The target was a DUF4926 domain-containing protein from Cyanophyceae.

Target sequence: MKVKLYDQIQTLVDVSSDFNDRPIPSGTIGTIVECYTHPEEGYAVDLRIANPALIGEATYENVILQPEQFIVIPQPAKIIAS

Starting antibody Fv, numbered sequentially along each chain: VH: QVQLQQSGAELVKPGASVKLSCKASGYSFTDSNLYWVKQRPGQGLEWIGEIIPGLGVTNFNEKFKSKATLTVDKSSSTAYMQLSSLTSEDSAVYYCTRRRVFRYWGQGTLVTVSA VL: DIQMTQSPASLSVSVGETVTITCRASENLHGQLAWYQQKQGKSPQLLVYAPAILADGVPSRFSGSGSGTQYSLKINSLQSEDFGSYYCQHYSFFQRTFGGGTKLEIK

Modelled complex:
């Protein structure tokens, strides 16, 4: 698969929220935090959700996505905090 | 409305197995994880494990890894938990819940293990 | 595994009092903590998550607070419907450990 841990992704579909009945809209940015291959391919992703109470703040929601539900955002080579 | 309808009470003998069901309605079954929670009479809540219905992936509390088996039938939107090698310690109410934060709960299934 | 220690185990209090229940984790939870209420004979119900956001329909006399490894649920001006059991629970990644619970009884 072309997807790996810590890849940045953008969702292509609305995603159900664990916390309320408002969907997390398509286009939401997230980070791959777990990759599954069996029994089926899937990914745990930390999605960055705008904080509705504080403009400019964000919360994070972990969701499970199938590979068709997102695209990987190309990232430049970077220095991981050492 | 989101609903989790659990199967009826079970009276079983030690050493046997039991299979509990949790039928989901009011949402897309594969859109969220489904969890199982144990509560012994007069005691607190224990998380058993989760199943990711769209993937079939399971994750368990280590205490229950050899006790419980989680499966789903996507066509009927039903999750199952099989408990094996039953003892009196397994006598409890078992809940299914939806989501990683347990916002939606089934009504519970009482399992009584007695000789 | 992350261990959760909840205190006190029980409280005997009167309507109108204010109580605080605490939950301590063995590791930083990063605010991924929820509180549940369970009334006698009923399924638990979500009260608070993240750790200060009230679930829909929860009265404002409930409030959550905390960060890191220490979290609290506060109930101002207790009402008769608030008696029951309360549980904290972390939901970090794939672990879902509950605290031991707090039984809130009428004095």
């Amino acid at each position: 698969m072309k997807v790996k841990l810590y890849d940045q992704i953008q969702t292509l579909v609305d995603v159900s929220s664990d916390f309320n009945d408002r969907p997390i809209p398509s286009g939401t940015i997230g980070t791959i935090v777990e990759c599954y291959t069996h029994p089926e391919e899937g990914y745990a992703v930390d999605l960055r959700i705008a904080n509705p109470a504080l403009i400019g703040e964000a919360t994070y929601e972990n969701v499970i996505l199938q590979p068709e539900q997102f695209i990987v955002i190309p990232q430049p080579a970077k220095i991981i905090a050492s | 409305q989101v609903q989790l309808q659990q199967s009826g009470a079970e009276l079983v003998k030690p050493g046997a197995s039991v299979k509990l069901s949790c039928k989901a309605s009011g949402y897309s079954f594969t859109d969220s994880n489904l969890y199982w929670v144990k509560q012994r009479p007069g005691q607190g809540l224990e998380w058993i494990g989760e199943i990711i219905p769209g993937l079939g992936v399971t994750n368990f509390n280590e205490k229950f890894k050899s006790k419980a088996t989680l499966t789903v039938d996507k066509s009927s939107s039903t999750a199952y938990m099989q408990l094996s090698s039953l003892t009196s310690e397994d006598s409890a109410v078992y809940y299914c819940t939806r989501r990683r934060v347990f916002r939606y709960w089934g009504q519970g299934t009482l399992v009584t293990v007695s000789a | 595994d992350i261990q959760m220690t909840q205190s006190p185990a029980s409280l005997s209090v009167s309507v109108g009092e204010t109580v605080t229940i605490t939950c301590r984790a063995s590791e930083n939870l990063h605010g991924q903590l929820a509180w549940y209420q369970q009334k006698q004979g009923k399924s638990p119900q979500l009260l608070v998550y993240a750790p200060a956001i009230l679930a829909d329909g929860v009265p404002s006399r409930f409030s959550g607070s905390g960060s890191g490894t220490q979290y609290s649920l506060k109930i101002n001006s207790l009402q008769s419907e608030d008696f029951g059991s309360y549980y904290c629970q972390h939901y970090s990644f794939f672990q879902r450990t509950f605290g031991g619970g707090t039984k809130l009884e009428i004095k």

All structures and outcomes here were predicted rather than measured, and real binding may differ.

## Step 1: heavy V57E

Heavy Val57, in CDR-H2, rested against target Tyr36. On this prediction, V57E would make binding weaker. The mutant could not be placed on the target with confidence, so a poor match between the carboxylate and the aromatic ring was only a guess at the cause. The starting antibody remained the working design.

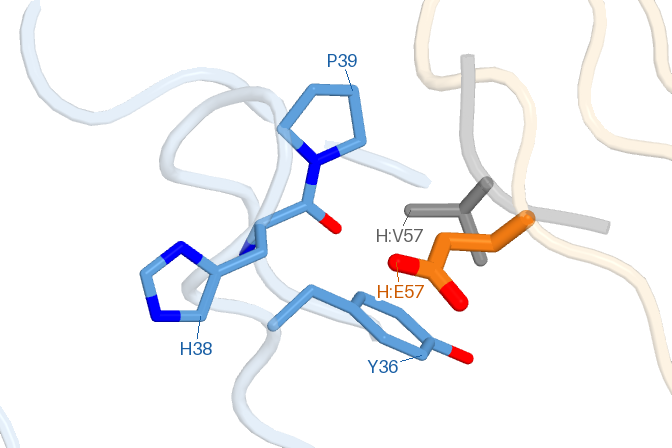
Heavy V57E, with the old side chain in gray, the new one in orange, and target Tyr36, His38 and Pro39 in blue. Here and below, any dashes link polar atoms that lie close in one sampled model; the text counts only contacts that most of the models share.

## Step 2: light A52S

Light Ala52, in CDR-L2, had no consistent contact with the target. With A52S applied, binding was expected to stay flat. Serine found no partner either, which probably left its hydroxyl with little to contribute. Elsewhere, heavy Arg100 stopped packing against target Asp18. The mutation was not kept.

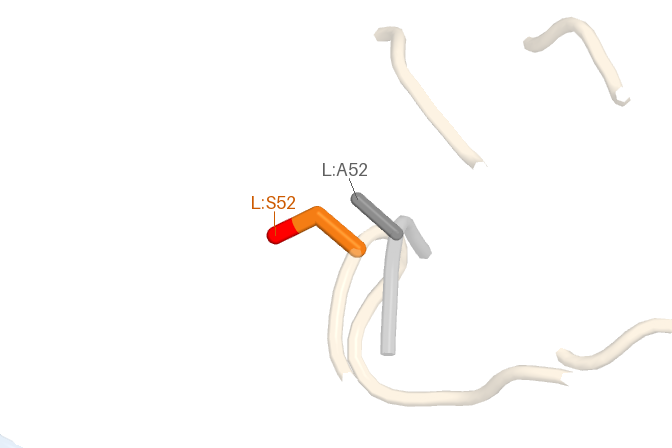
Light A52S, with no target residue near enough to draw.

## Step 3: heavy S28T

Heavy Ser28, in CDR-H1, made no lasting target contact. Modeling suggested that, upon S28T, the binder retained its affinity. Threonine also stayed clear, its extra methyl apparently too distant to matter, and the packing of heavy Arg100 against target Asp18 again disappeared. Serine was kept.

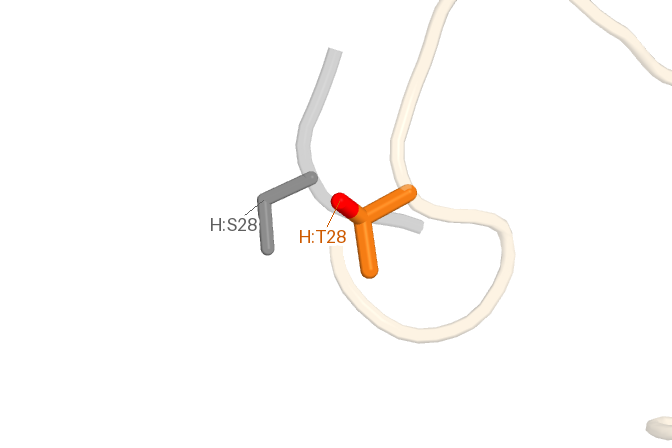
Heavy S28T, with no target residue close enough to show.

## Step 4: heavy G54I

Heavy Gly54, in CDR-H2, grazed target Glu40 and Gln66. The prediction was that G54I would make binding stronger. Isoleucine brushed the same pair and also target Ile64. Neighboring heavy Leu55 gained contact with target Tyr36, while light Phe94 eased away from target Glu34. The branched side chain may have extended the loop's nonpolar surface or limited its flexibility. G54I entered the working design.

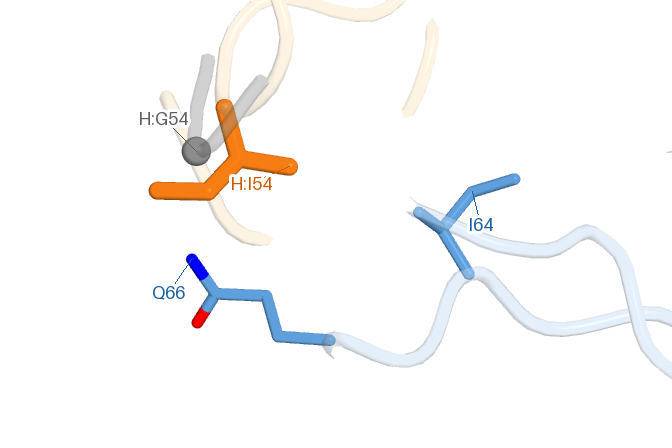
Heavy G54I beside target Ile64 and Gln66.

## Step 5: heavy L55F

Heavy Leu55, in CDR-H2, nestled among target Tyr36, Glu40, Gly42 and Ile64. With L55F applied, binding was predicted to go down sharply. No reliable bound arrangement emerged, though a broad, rigid ring plausibly failed to fit the space that leucine filled. The mutation was dropped.

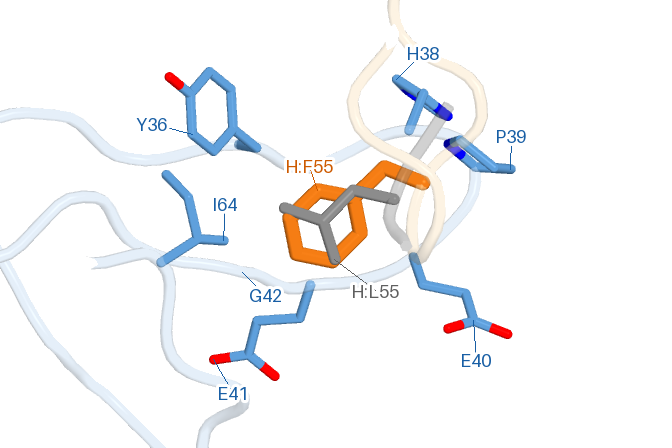
Heavy L55F amid target residues including Tyr36, Glu40, Gly42 and Ile64.

## Step 6: heavy L55M

L55M put methionine in place of the same heavy-chain leucine, which lay against target Tyr36, Glu40, Gly42 and Ile64. Modeling suggested that the binder lost much of its affinity. Its placement was again uncertain. Since both a ring and a flexible, unbranched chain fared badly, the site seemed to need leucine's shape as well as its hydrophobicity. Leucine stayed.

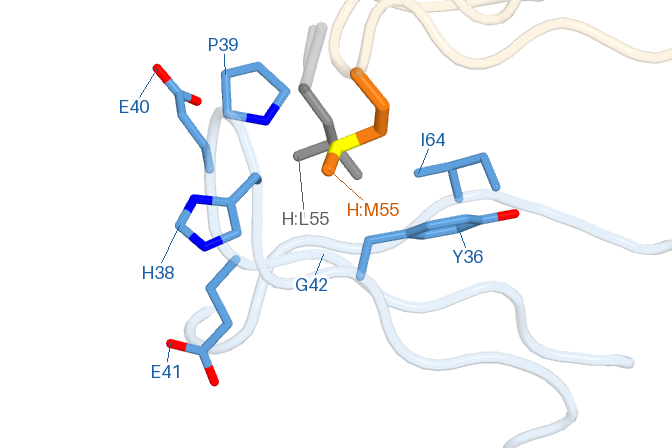
Heavy L55M amid target residues including Tyr36, Glu40, Gly42 and Ile64.

## Step 7: light F94W

Light Phe94, in CDR-L3, only skimmed target Glu34. On this prediction, F94W would make binding no different. Tryptophan held no consistent contact, suggesting that a larger ring had little to fill at this edge. Heavy Arg103 also lost its hydrogen bond to the backbone of target Phe19. The working design was unchanged.

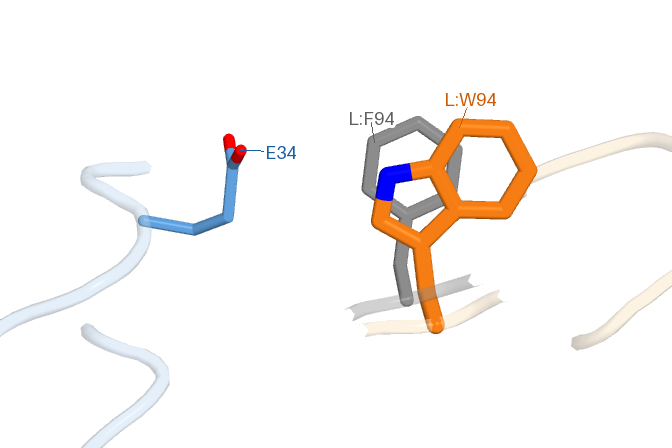
Light F94W near target Glu34.

## Step 8: heavy V101G

Heavy Val101, in CDR-H3, leaned on target Phe19. With V101G applied, binding was expected to go up. Glycine had no stable contact itself, but heavy Arg100 formed a salt bridge with target Asp18, heavy Phe102 met target Phe19, and light Phe93 reached target Ala44. In exchange, heavy Arg100 lost its packing against target Asn62, and heavy Arg103 its hydrogen bond to the target Phe19 backbone. Removing the side chain probably gave the loop room or flexibility to seat the neighboring residues. V101G was carried forward.

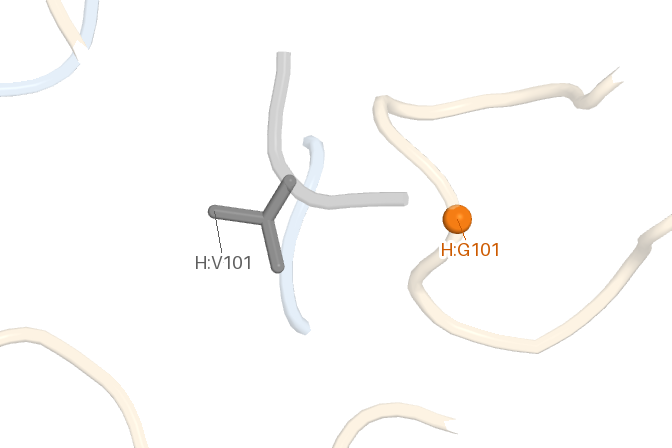
Heavy V101G, with the old binder overlaid on the new pose and no target residue near enough to draw.

## Step 9: light Y49S

Light Tyr49, a framework residue, lay against target Phe19 and hydrogen-bonded to target Asn20. Modeling suggested that Y49S cost the binder a great deal of affinity. Serine still met Phe19, but the hydrogen bond vanished and the binder shifted. Light Phe93 left target Glu34, Ala44 and Asn62, and light Asp56 approached the like charge of target Asp21. A new backbone hydrogen bond from heavy Arg100 to target Asp18 apparently could not compensate. Tyrosine, which seemed to hold the binder's orientation, was retained.

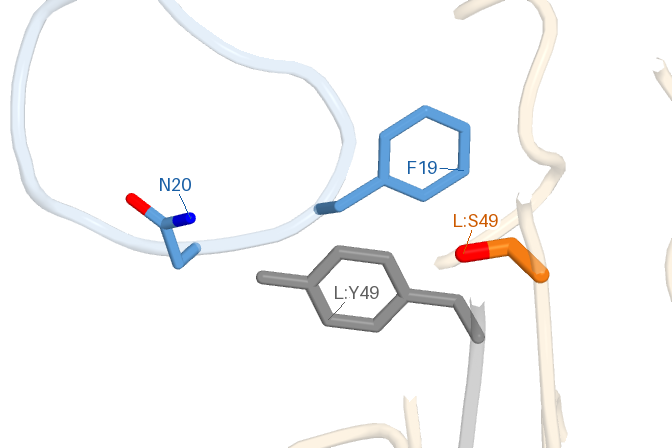
Light Y49S beside target Phe19 and Asn20.

## Step 10: light Y49V

Y49V replaced the same light-chain tyrosine, the partner of target Phe19 and Asn20, with valine. On this prediction, it would make binding weaker. Valine kept the Phe19 contact without the hydrogen bond, and the binder shifted again. Among other changes, the salt bridge to target Asp18 passed from heavy Arg100 to heavy Arg99, and heavy Phe102 left target Phe19. A nonpolar group alone apparently could not replace tyrosine's reach and hydroxyl. The mutation was set aside.

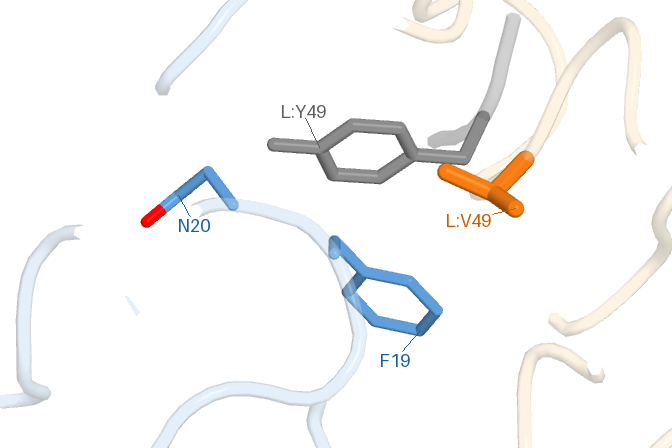
Light Y49V beside target Phe19 and Asn20.

## Step 11: light F94H

Light Phe94 now lightly touched target Val33 and Glu34. With F94H applied, predicted binding stayed flat. Histidine made the same faint contacts, and heavy Asn59 gained a hydrogen bond to target Tyr36. The position seemed too peripheral to discriminate among aromatic rings, and phenylalanine remained.

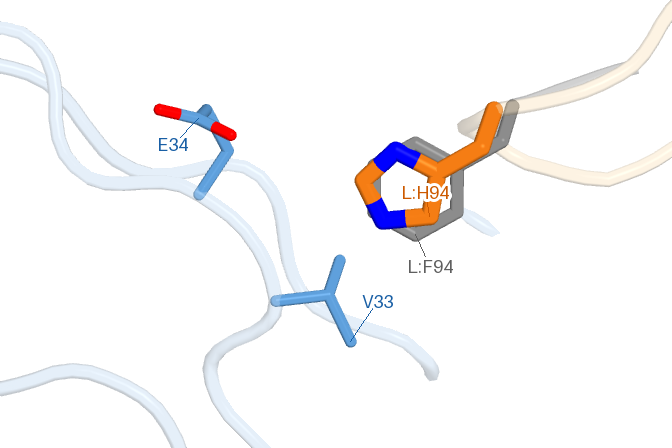
Light F94H near target Val33 and Glu34.

## Step 12: light A50K

Light Ala50, in CDR-L2, sat against target Thr59. Modeling suggested that, upon A50K, the binder lost affinity. Lysine kept that contact, reached target Phe19 and formed a salt bridge with target Glu61, so the contacts did not explain the loss. Confining and partly desolvating a long, charged side chain may have cost more than the bridge returned. Alanine was kept.

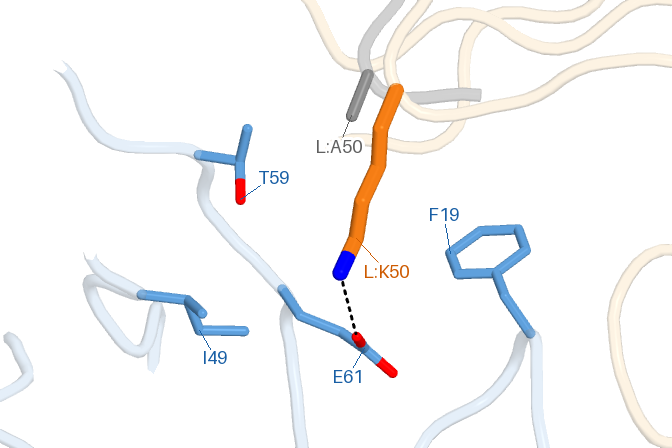
Light A50K among target Phe19, Ile49, Thr59 and Glu61.

## Step 13: light Q32L

Light Gln32, in CDR-L1, just reached target Tyr60. The prediction was that Q32L would make binding stronger. Leucine made glancing contact with both target Thr59 and Tyr60. A nonpolar side chain may have suited their methyl group and ring better than an amide did, although the change in contacts was small. Q32L joined the working design.

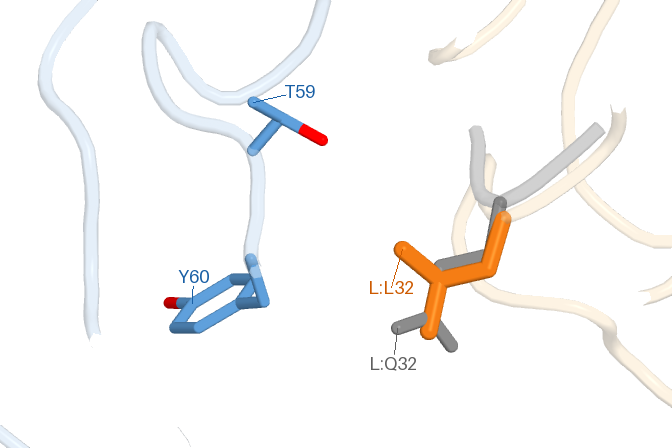
Light Q32L beside target Thr59 and Tyr60.

## Step 14: light P51A

Light Pro51, in CDR-L2, had no persistent target contact. With P51A applied, binding was expected to go up. Alanine had none either, leaving the gain unexplained by contacts. Releasing proline's backbone constraint might have helped the loop position nearby light Tyr49 and Ala50. P51A was carried forward.

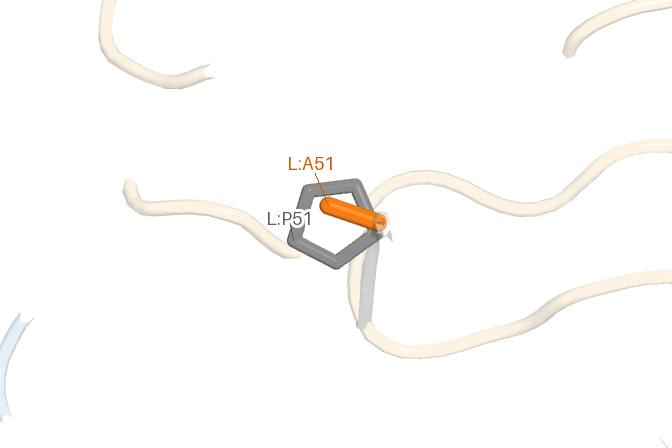
Light P51A, with no target residue near enough to draw.

## Step 15: heavy F102G

Heavy Phe102, in CDR-H3, lay along target Asp18 through Asp21 and shared a backbone-to-backbone hydrogen bond with Asp18. Modeling suggested that, upon F102G, the binder retained its affinity. Glycine only grazed target Asp18 and Phe19, but heavy Arg103 took over the backbone bond and settled against Phe19, while heavy Arg100 regained its packing against target Asn62. The neighbors probably covered for the missing ring. The mutation was not adopted.

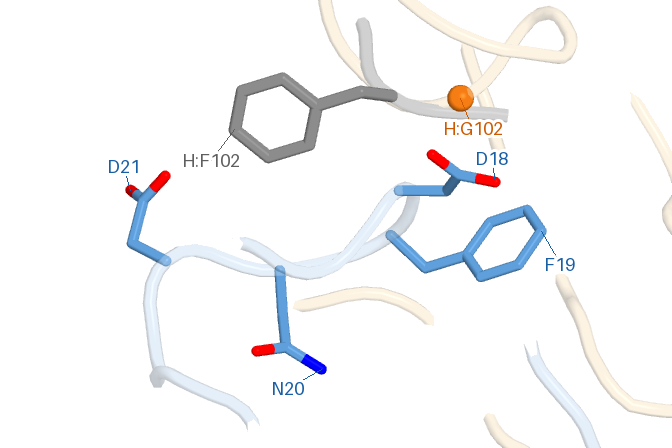
Heavy F102G alongside target Asp18, Phe19, Asn20 and Asp21.

## Step 16: heavy G101R

Heavy Gly101, in CDR-H3, faintly contacted target Asp18 and Phe19. On this prediction, G101R would make binding much weaker. Arginine pressed against target Phe19, and heavy Phe102 lost its contact there. Like valine before it, this side chain seemed to compete with its neighbor for the same ring. Glycine stayed.

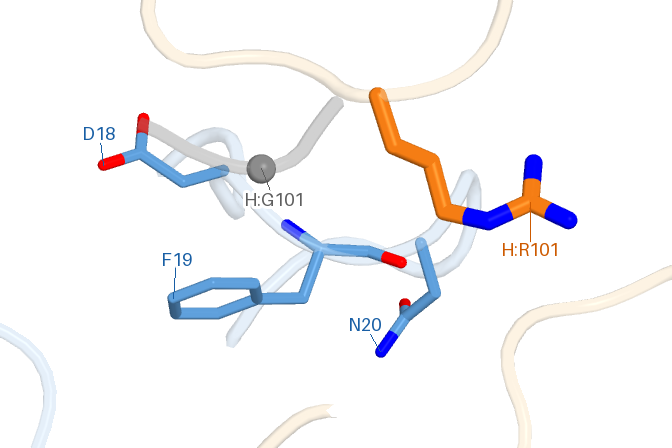
Heavy G101R near target Asp18, Phe19 and Asn20, with the old binder overlaid on the new pose.

## Step 17: heavy I52L

Heavy Ile52, in CDR-H2, rested on target Tyr36 and Ile64. With I52L applied, binding was predicted to stay about level. Leucine kept only the Ile64 contact. Heavy Leu55 traded target Tyr36, Gly42 and Ile64 for target Gln66, and heavy Tyr35 gained a hydrogen bond to target Asp18, so gains may have offset losses. Isoleucine was retained.

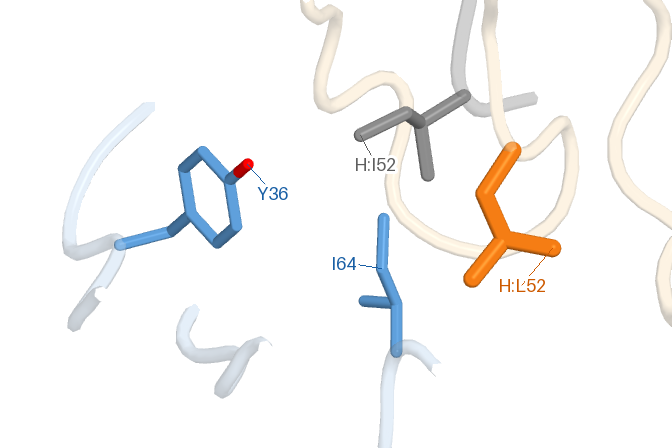
Heavy I52L beside target Tyr36 and Ile64.

## The final design

The best design combined heavy G54I+V101G with light Q32L+P51A. It was predicted to bind far better than the starting antibody, and its interface was modeled with confidence.

Final sequence: VH: QVQLQQSGAELVKPGASVKLSCKASGYSFTDSNLYWVKQRPGQGLEWIGEIIPILGVTNFNEKFKSKATLTVDKSSSTAYMQLSSLTSEDSAVYYCTRRRGFRYWGQGTLVTVSA VL: DIQMTQSPASLSVSVGETVTITCRASENLHGLLAWYQQKQGKSPQLLVYAAAILADGVPSRFSGSGSGTQYSLKINSLQSEDFGSYYCQHYSFFQRTFGGGTKLEIK

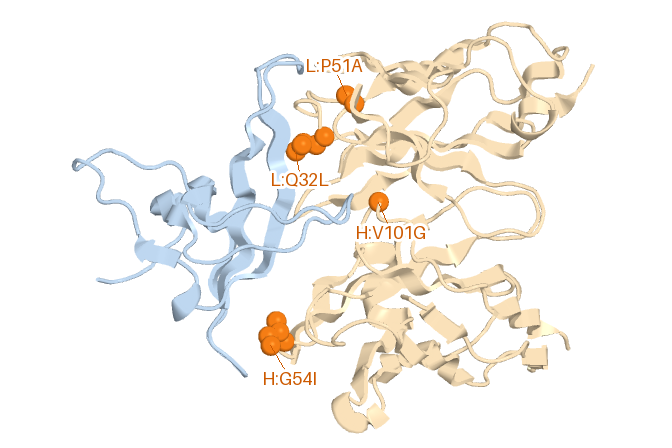
The final complex, with the target in pale blue, the binder in pale orange and the side chains that differ from the start as orange spheres.

## What the predictions favored

Around the target loop from Ser17 to Arg22, the predictions favored aromatic packing flanked by complementary charges. Light Tyr49, light Tyr91 and heavy Phe102 gathered around target Phe19. Heavy Arg99 bonded to the backbone of target Ser17, heavy Arg100 paired with target Asp18, and light Asp56 with target Arg22. Tyrosine was preferred at light position 49, where it also reached target Asn20, and glycine at heavy position 101, whereas the ring of heavy Phe102 was dispensable.

Against the target's strands, they favored branched nonpolar side chains: heavy Ile54, Leu55 and Val57 around target Tyr36 and Ile64, isoleucine or leucine at heavy position 52, and light Leu32 at target Tyr60. Light Phe93 covered target Val33, Glu34, Ala44 and Asn62 but was never varied, while light position 94 accepted each ring tried. Alanine was preferred at light positions 50 and 51.

The predictions argued against reshaping heavy Leu55, shrinking light Tyr49, or placing the tested charged residues at heavy 57, heavy 101 or light 50, even where a new salt bridge formed.